A minibinder against tRNA(adenine(34)) deaminase

The binder covers a mixed surface of tRNA(adenine(34)) deaminase: an acidic helix, the edge of a beta sheet, a small hydrophobic patch and a run of basic side chains. All structures and binding effects here are computational predictions; none comes from a laboratory measurement.

Target sequence: MKPERVFMEAAIEEARISAEQGDYAIGAVVVLNGEIIAKSGTLAQIRKNPVLHAEVAVIQNATKKLNSQYLEGCILYTTHEPCPMCAAAAVWARMKGIVFGVRNGDMKAHAAKSENPKYSWRLIDVSCREVLEKGKPALELAEGFMREECLRLFSLSR

Starting binder: SPETREELIERIEAILKRDRRLAERYARTGDPVDLDQFVDETVDDINVVKQANRDNPENVALAIALFSKGLAEILKIVGPVSPETRARFEAALS

Computed backbone of the complex, before any changes:
């Protein structure tokens, strides 16, 4: 697959919307046949639900849109490296691929420097690639796409 | 511990702020994906709050009242919705 900037730009917009609502500035979109079919940011705080990461929420939106438990042919664009839960969700959805910007290493570096007690930036230190390699079907993976633009989202999580 | 009346009001106001933001985007874009996101998230928000308060009939009634009022204002931004969408909102608000 060849990542396209317009889709990551839409994921970044979702991240901005989540930050305005006091949640983490993380966003995602699902793309099928060159078209965005679903969007979401993080909903964990507003829904009081720790599993409603942007990736999980957007997968739910996409399955409703397609009326299908599977998202075959769909590509997940997300601003931050998916945690193991979200990577596994994409595997269970039989998605074609994942594109992400910010890496786990970037999030660790930010968490080490962060002075804002509201945003702990916790992570489970298992790479997205590691999860995908153990699952079926095999998903395509593009890491660090538009990483610099996605890194700027850290400034929105006050 | 159970949600107080004041906590419930504050939570619903935060939810409606996001729902309005999604509605405003749809009004600008006209994109069916943006409408779908607004409808799906709004219906889910109502149901989640009702479920969380299911053992407190006064809180459920308050939530329905606040969501009904807020959604009526937001739908002025969105414009006419399909009968199927209206039915989804009505079911959630029942």
């Amino acid at each position: 697959m060849k990542p396209e900037r317009v889709f990551m730009e839409a994921a970044i917009e979702e991240a901005r919307i989540s930050a305005e609502q006091g949640d983490y500035a993380i966003g995602a979109v699902v793309v099928l046949n060159g078209e965005i079919i679903a969007k979401s940011g993080t909903l964990a705080q507003i829904r009081k639900n720790p599993v409603l990461h942007a990736e999980v929420a957007v997968i739910q939106n996409a399955t409703k849109k397609l009326n299908s438990q599977y998202l075959e042919g769909c590509i997940l664009y997300t601003t931050h490296e998916p945690c193991p839960m979200c990577a596994a969700a994409a595997v269970w959805a039989r998605m074609k691929g994942i594109v992400f910007g910010v890496r786990n290493g970037d999030m660790k570096a930010h968490a080490a420097k962060s002075e804002n007690p509201k945003y702990s930036w916790r992570l489970i230190d298992v790479s997205c690639r590691e999860v995908l390699e153990k699952g079926k079907p095999a998903l395509e993976l593009a890491e660090g796409f538009m990483r610099e633009e996605c890194l700027r989202l850290f400034s929105l999580s006050r | 511990s159970p949600e107080t009346r004041e906590e419930l009001i504050e939570r619903i106001e935060a939810i409606l702020k996001r729902d309005r933001r999604l509605a405003e985007r749809y009004a600008r874009t006209g994109d069916p994906v943006d409408l779908d996101q607004f409808v799906d998230e709004t219906v889910d928000d109502i149901n989640v709050v009702k479920q969380a308060n299911r053992d407190n009939p006064e809180n459920v009634a308050l939530a329905i009242a606040l969501f009904s009022k807020g959604l009526a204002e937001i739908l002025k931004i969105v414009g006419p919705v399909s009968p199927e969408t209206r039915a989804r909102f009505e079911a959630a608000l029942s």

At the start, the binder's first helix faces target E14, E20, L43 and I46. Its second crosses the strand from target I36 to K39 and offers acidic side chains to target K39, R47, K64 and K65. Mutations always refer to the binder, and each mutant is built on and compared with the incumbent, the best design so far.

Is the mutant with I15L and E41K worse at binding than the incumbent? Yes, it is predicted to be far worse, with no reliable placement on the target. Binder I15 rests against target I46, and E41 lies near target R47. A lysine there may repel the arginine, though the reshaped side chain at 15 could also matter.

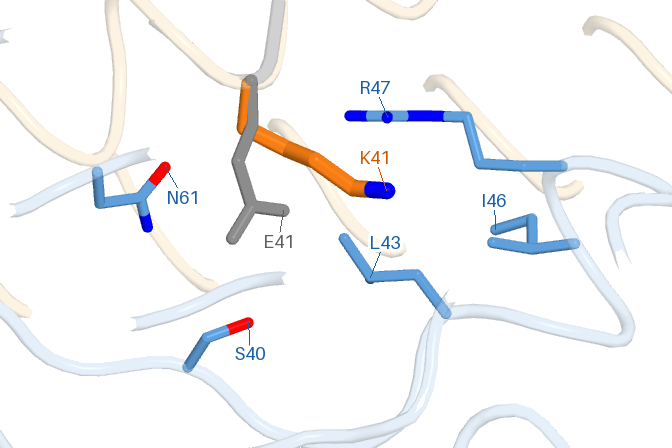
E41K, overlaid on the earlier pose, near target S40, R47 and N61, with the old side chain gray, the new one orange and target residues blue. Here and below, any dashes link polar atoms that lie close in one sampled model; the text follows the consensus of the predictions, so the two can differ.

Would R21K with R25K impair recognition of the target? No, predicted recognition stays about steady. Binder K25 keeps the salt bridge to target E14, while K21 loses the one to target E20. New contacts, including binder R28 pairing with target E13, may compensate. The incumbent stays.

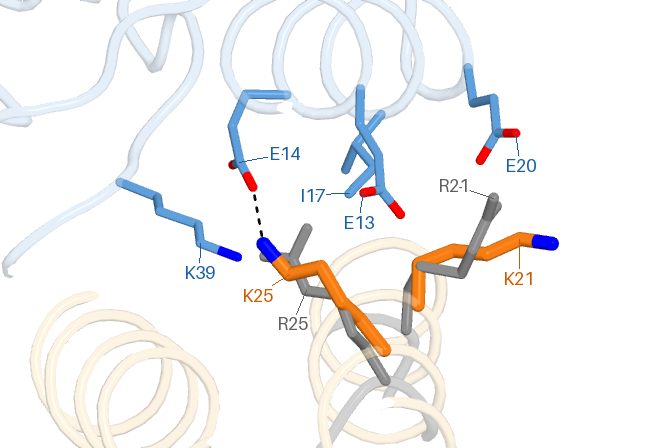
R21K and R25K beside target E13, E14, E20 and K39.

True or false: with K17R, E41K and V48M, the binder no longer binds as well? True, it is predicted to bind far less well, and its position becomes uncertain. All three original residues only graze the target. E41K recurs, which casts suspicion on positive charge near target R47 without isolating it.

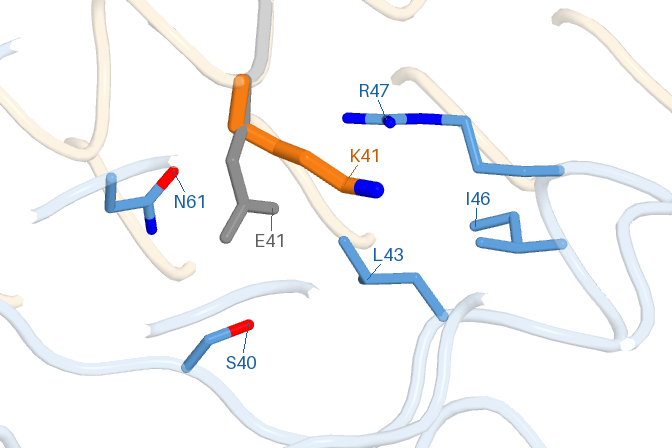
E41K, overlaid on the earlier pose, near target L43, R47 and N61.

Is the V33P mutant predicted to bind more strongly? No, it appears far weaker and finds no dependable pose. Binder V33, early in the second helix, nestles against target I36, I37 and K39. Proline changes that fit and constrains the backbone, and either effect could be responsible.

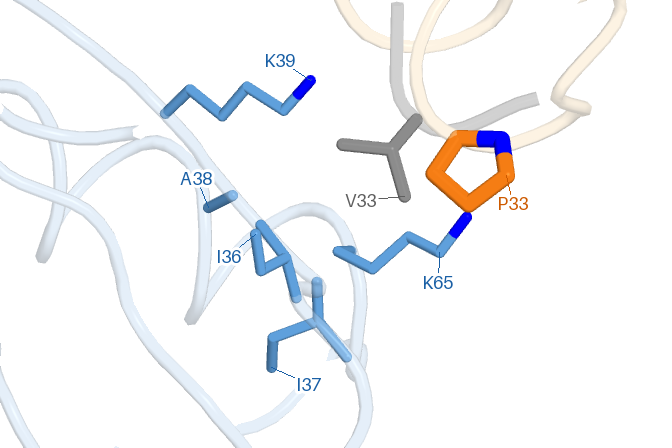
V33P beside target I36, I37 and K39.

Do E3F and R18K together make binding worse? Yes, far worse in the prediction, which settles on no clear complex. Binder E3 forms a salt bridge with target K48, which phenylalanine cannot do. Binder R18 lies across target Q21, L43 and I46, which lysine may cover less fully. Their effects cannot be separated.

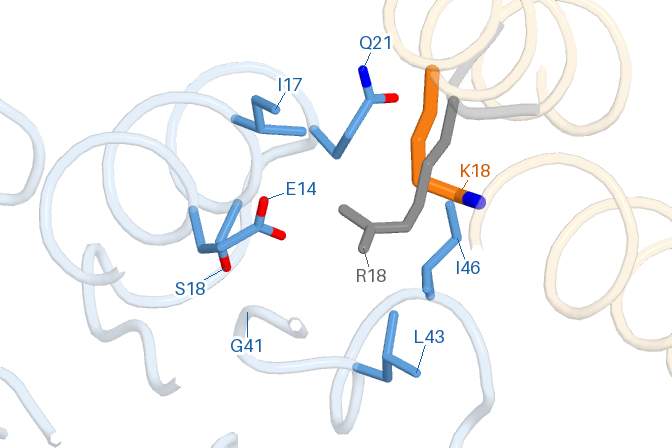
R18K beside target Q21, L43 and I46.

Is it true that V33K, D44N and D45L would impair recognition? It is: predicted recognition falls sharply, leaving no trustworthy pose. Binder D44 and D45 lose the charges that pair with target K64 and R47, and a lysine replaces the valine beside target K39. All three plausibly clash with this basic surface.

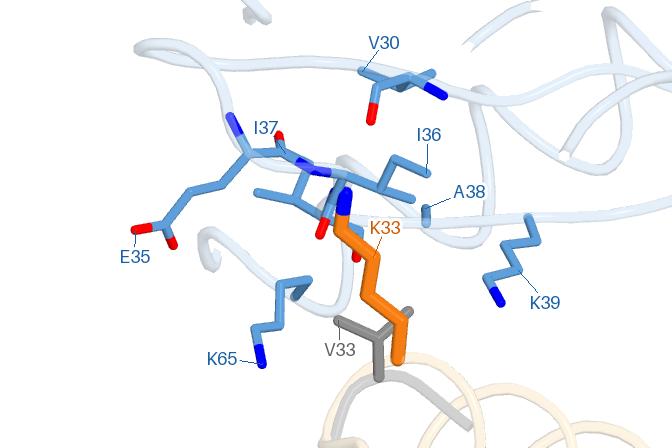
V33K, overlaid on the earlier pose, near target I36, I37, K39 and K65.

True or false: D36L leaves the binder binding less well? True, much less well by prediction, with no convincing placement. Binder D36, on the second helix, makes a salt bridge with target K65. Leucine cannot, so this lone mutation suggests that the charge pair matters.

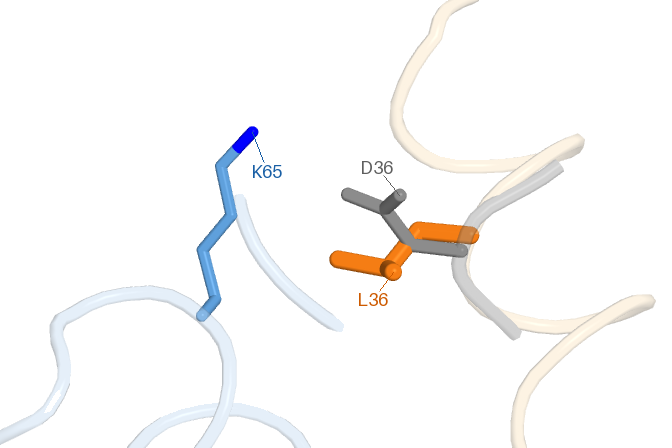
D36L beside target K65.

Is D44E predicted to strengthen binding? Yes, it appears far stronger, and this mutant becomes the incumbent. Binder D44 pairs with target K64, whereas E44 lies against target R47; in the new model, binder D40 pairs with K64. Glutamate keeps the charge and adds one methylene, so extra reach probably explains the gain.

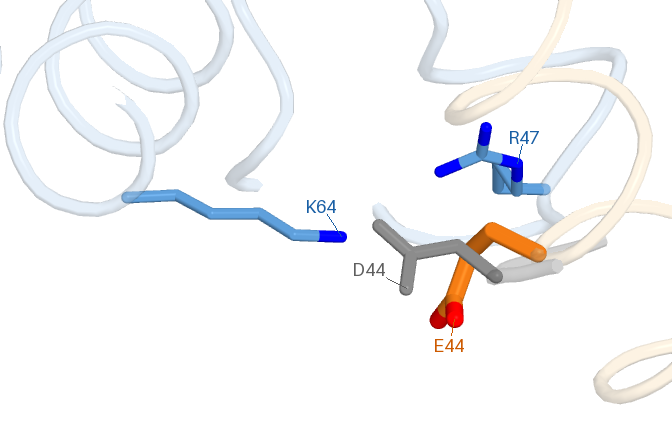
D44E with target R47 and K64.

Is the mutant with K17R, D40V and E44D a worse binder? Yes, it is modelled as far worse. Binder D44 regains target K64 but gives up the packing against target R47, V40 cannot keep the salt bridge to K64, and R17 only skims target Q21. Undoing the previous gain is a likely contributor.

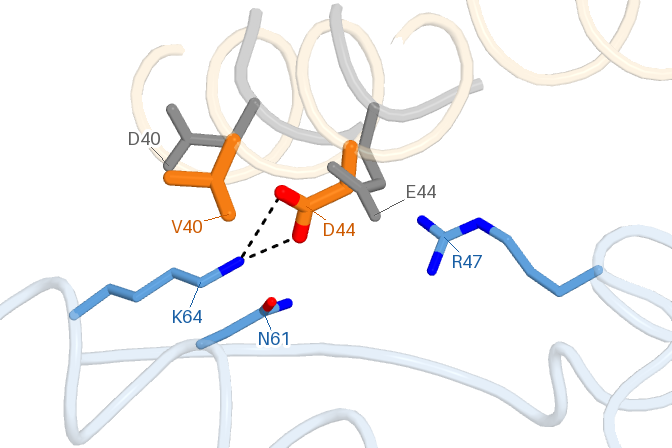
E44D and D40V near target R47, N61 and K64.

Would R25L impair recognition? Yes, computed recognition drops steeply, and the binder has no well-defined position. Binder R25, on the first helix, forms a salt bridge with target E14, despite the nearby positive charge of target K39. Lysine is tolerated here in an earlier mutant, so the charge seems to be what counts.

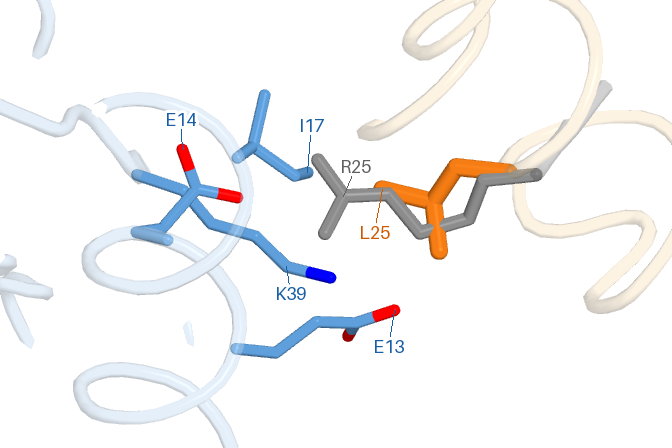
R25L, overlaid on the earlier pose, near target E13, E14 and K39.

True or false: with V33A, the binder falls short of the incumbent? True, it is expected to bind far less well, and no firm pose emerges. Alanine suits a helix but lacks the methyl groups that valine presses against target I36, I37 and K39. That points to side-chain fit as important here.

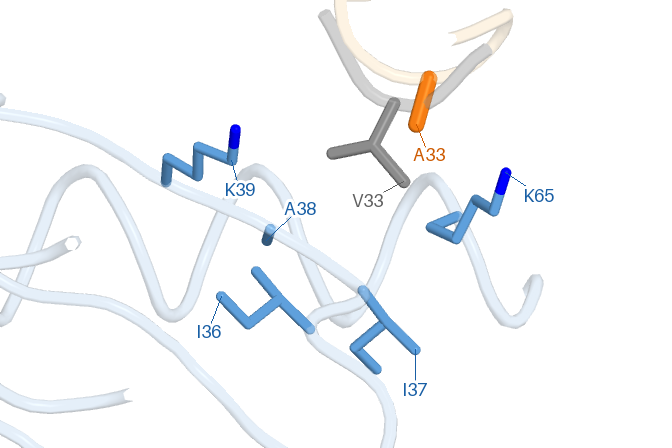
V33A beside target I36, I37 and K39.

Are V48L and R54V together predicted to bind the target more strongly? Yes, the mutant appears stronger and takes over as incumbent. Binder V48 only brushes target R47, while the longer leucine settles against it, presumably using the arginine's nonpolar stem. Binder position 54, in a loop, has no lasting target contact either way. Leucine is the likelier cause, but is not tested alone.

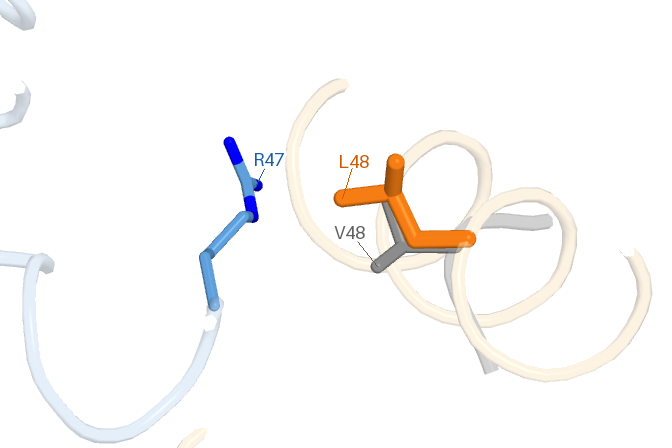
V48L beside target R47.

Is the mutant with R11W, D19H and K69E worse at binding? No, it is predicted to be better, and all three mutations carry forward. Binder R11 lies against target K48, positive beside positive. Tryptophan keeps the packing, removes the like charge and hydrogen bonds to the backbone of target I46. Binder E44 now forms salt bridges with target R47 and K64, while D40 loses its bridge. Positions 19 and 69 make no steady target contact, but may still share the credit.

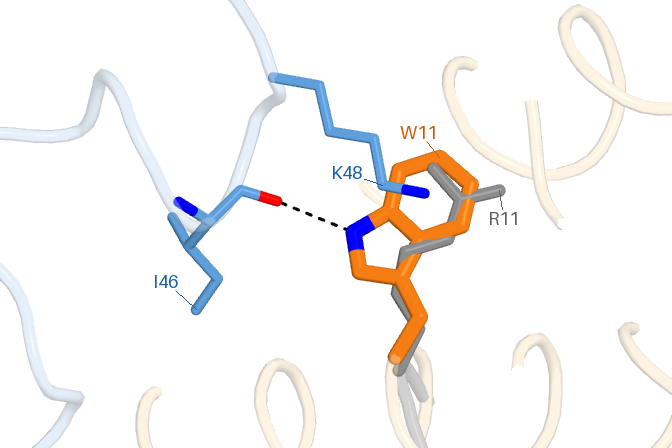
R11W beside target I46 and K48.

Is it true that K17I, R25A and E44K would harm recognition? Yes, the predicted harm is large, and the pose is unresolved. Isoleucine cannot make binder K17's hydrogen bond to the backbone of target E20, and alanine cannot pair with target E13 and E14. Binder K44 would also bring positive charge to target R47 and K64.

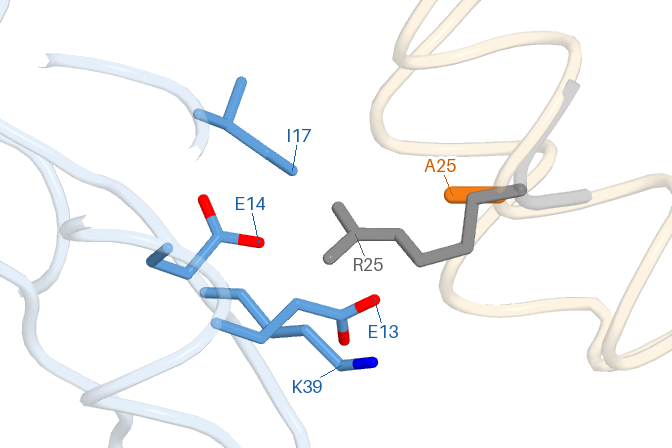
R25A, overlaid on the earlier pose, near target E13, E14 and K39.

True or false: I15V, D36N and Q37E make the binder bind less well? True, far less well as computed, with no credible placement. Valine offers target I46 less bulk, and asparagine lacks the charge for target K65. Binder Q37 hydrogen bonds to target E14 and the backbone of K39; glutamate cannot donate such bonds and may repel E14. Any of these could contribute.

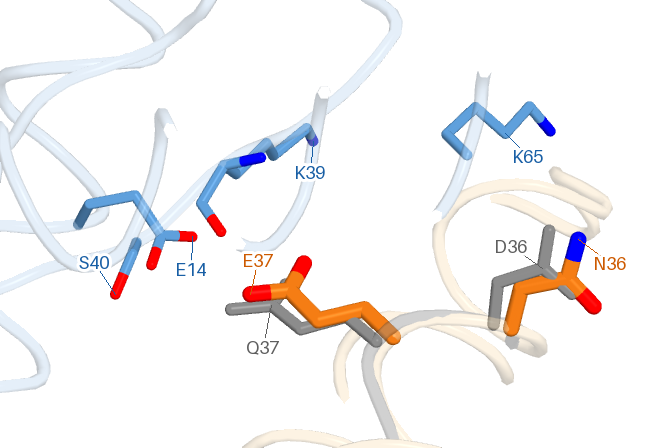
Q37E and D36N, overlaid on the earlier pose, near target E14, K39 and K65.

Is the mutant with R21K, Q37L and L48P predicted to bind more strongly? No, it appears far weaker and cannot be placed with confidence. Leucine removes binder Q37's hydrogen bonding, and proline replaces the leucine against target R47, perhaps bending the second helix. R21K risks the bridge to target E20, but its earlier tolerance makes it the lesser suspect.

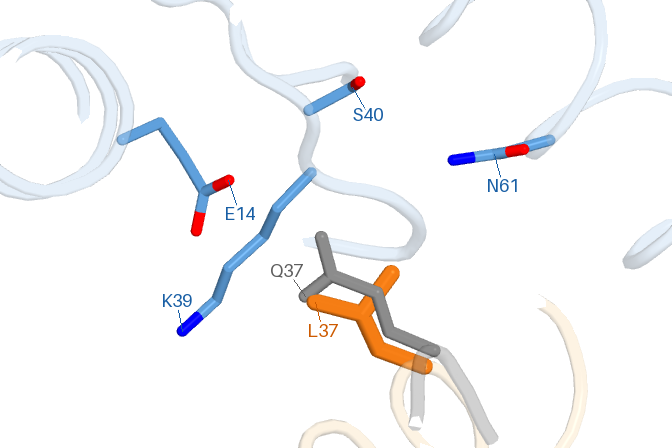
Q37L, overlaid on the earlier pose, near target E14, K39 and S40.

Do A14R and D40P make binding worse? Yes, the prediction is worse. Binder R14, like the alanine, only grazes target Q21 and I46, and P40 loses a faint contact with target K64. Binder Q37 also loses its hydrogen bond to target E14, possibly because proline disturbs their shared helix.

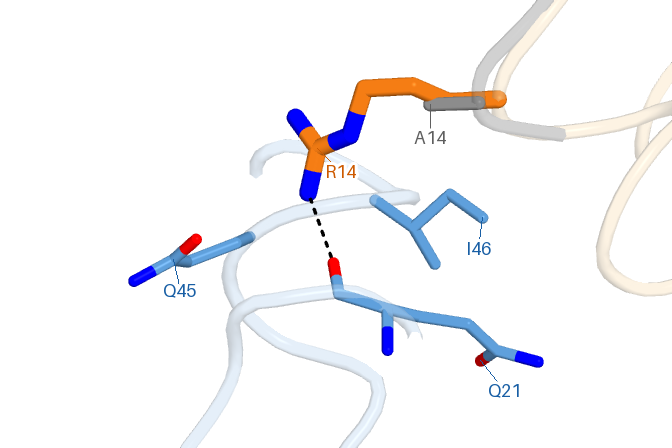
A14R near target Q21, Q45 and I46.

The best design carries R11W, D19H, D44E, V48L, R54V and K69E. It has a confidently modelled interface and is predicted to bind far better than the start.

Final binder: SPETREELIEWIEAILKRHRRLAERYARTGDPVDLDQFVDETVEDINLVKQANVDNPENVALAIALFSEGLAEILKIVGPVSPETRARFEAALS

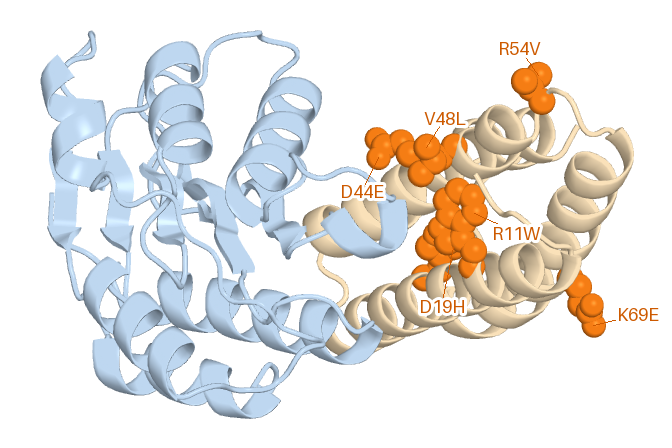
The final complex, with the target pale blue, the binder pale orange and the changed side chains as orange spheres.

What does this target want from a binder? The predictions favor positive charge at binder position 25, facing target E13 and E14, with R21 and R28 also meeting that acidic helix. On the second helix they favor acids: D34 for target K39, D36 for K65, D45 for R47, and above all the longer glutamate at 44, reaching R47 and K64. Valine at 33 fits the strand, and glutamine at 37 supplies hydrogen bonds. Binder W11, I15, R18 and L48 cover the region from target L43 to K48, though their support comes from combined mutations.

The predictions argue against stripping the charge from binder positions 25 or 36 and against replacing V33 with alanine or proline. Less directly, they discourage lysine at 41 or 44, loss of Q37, and prolines further along the second helix.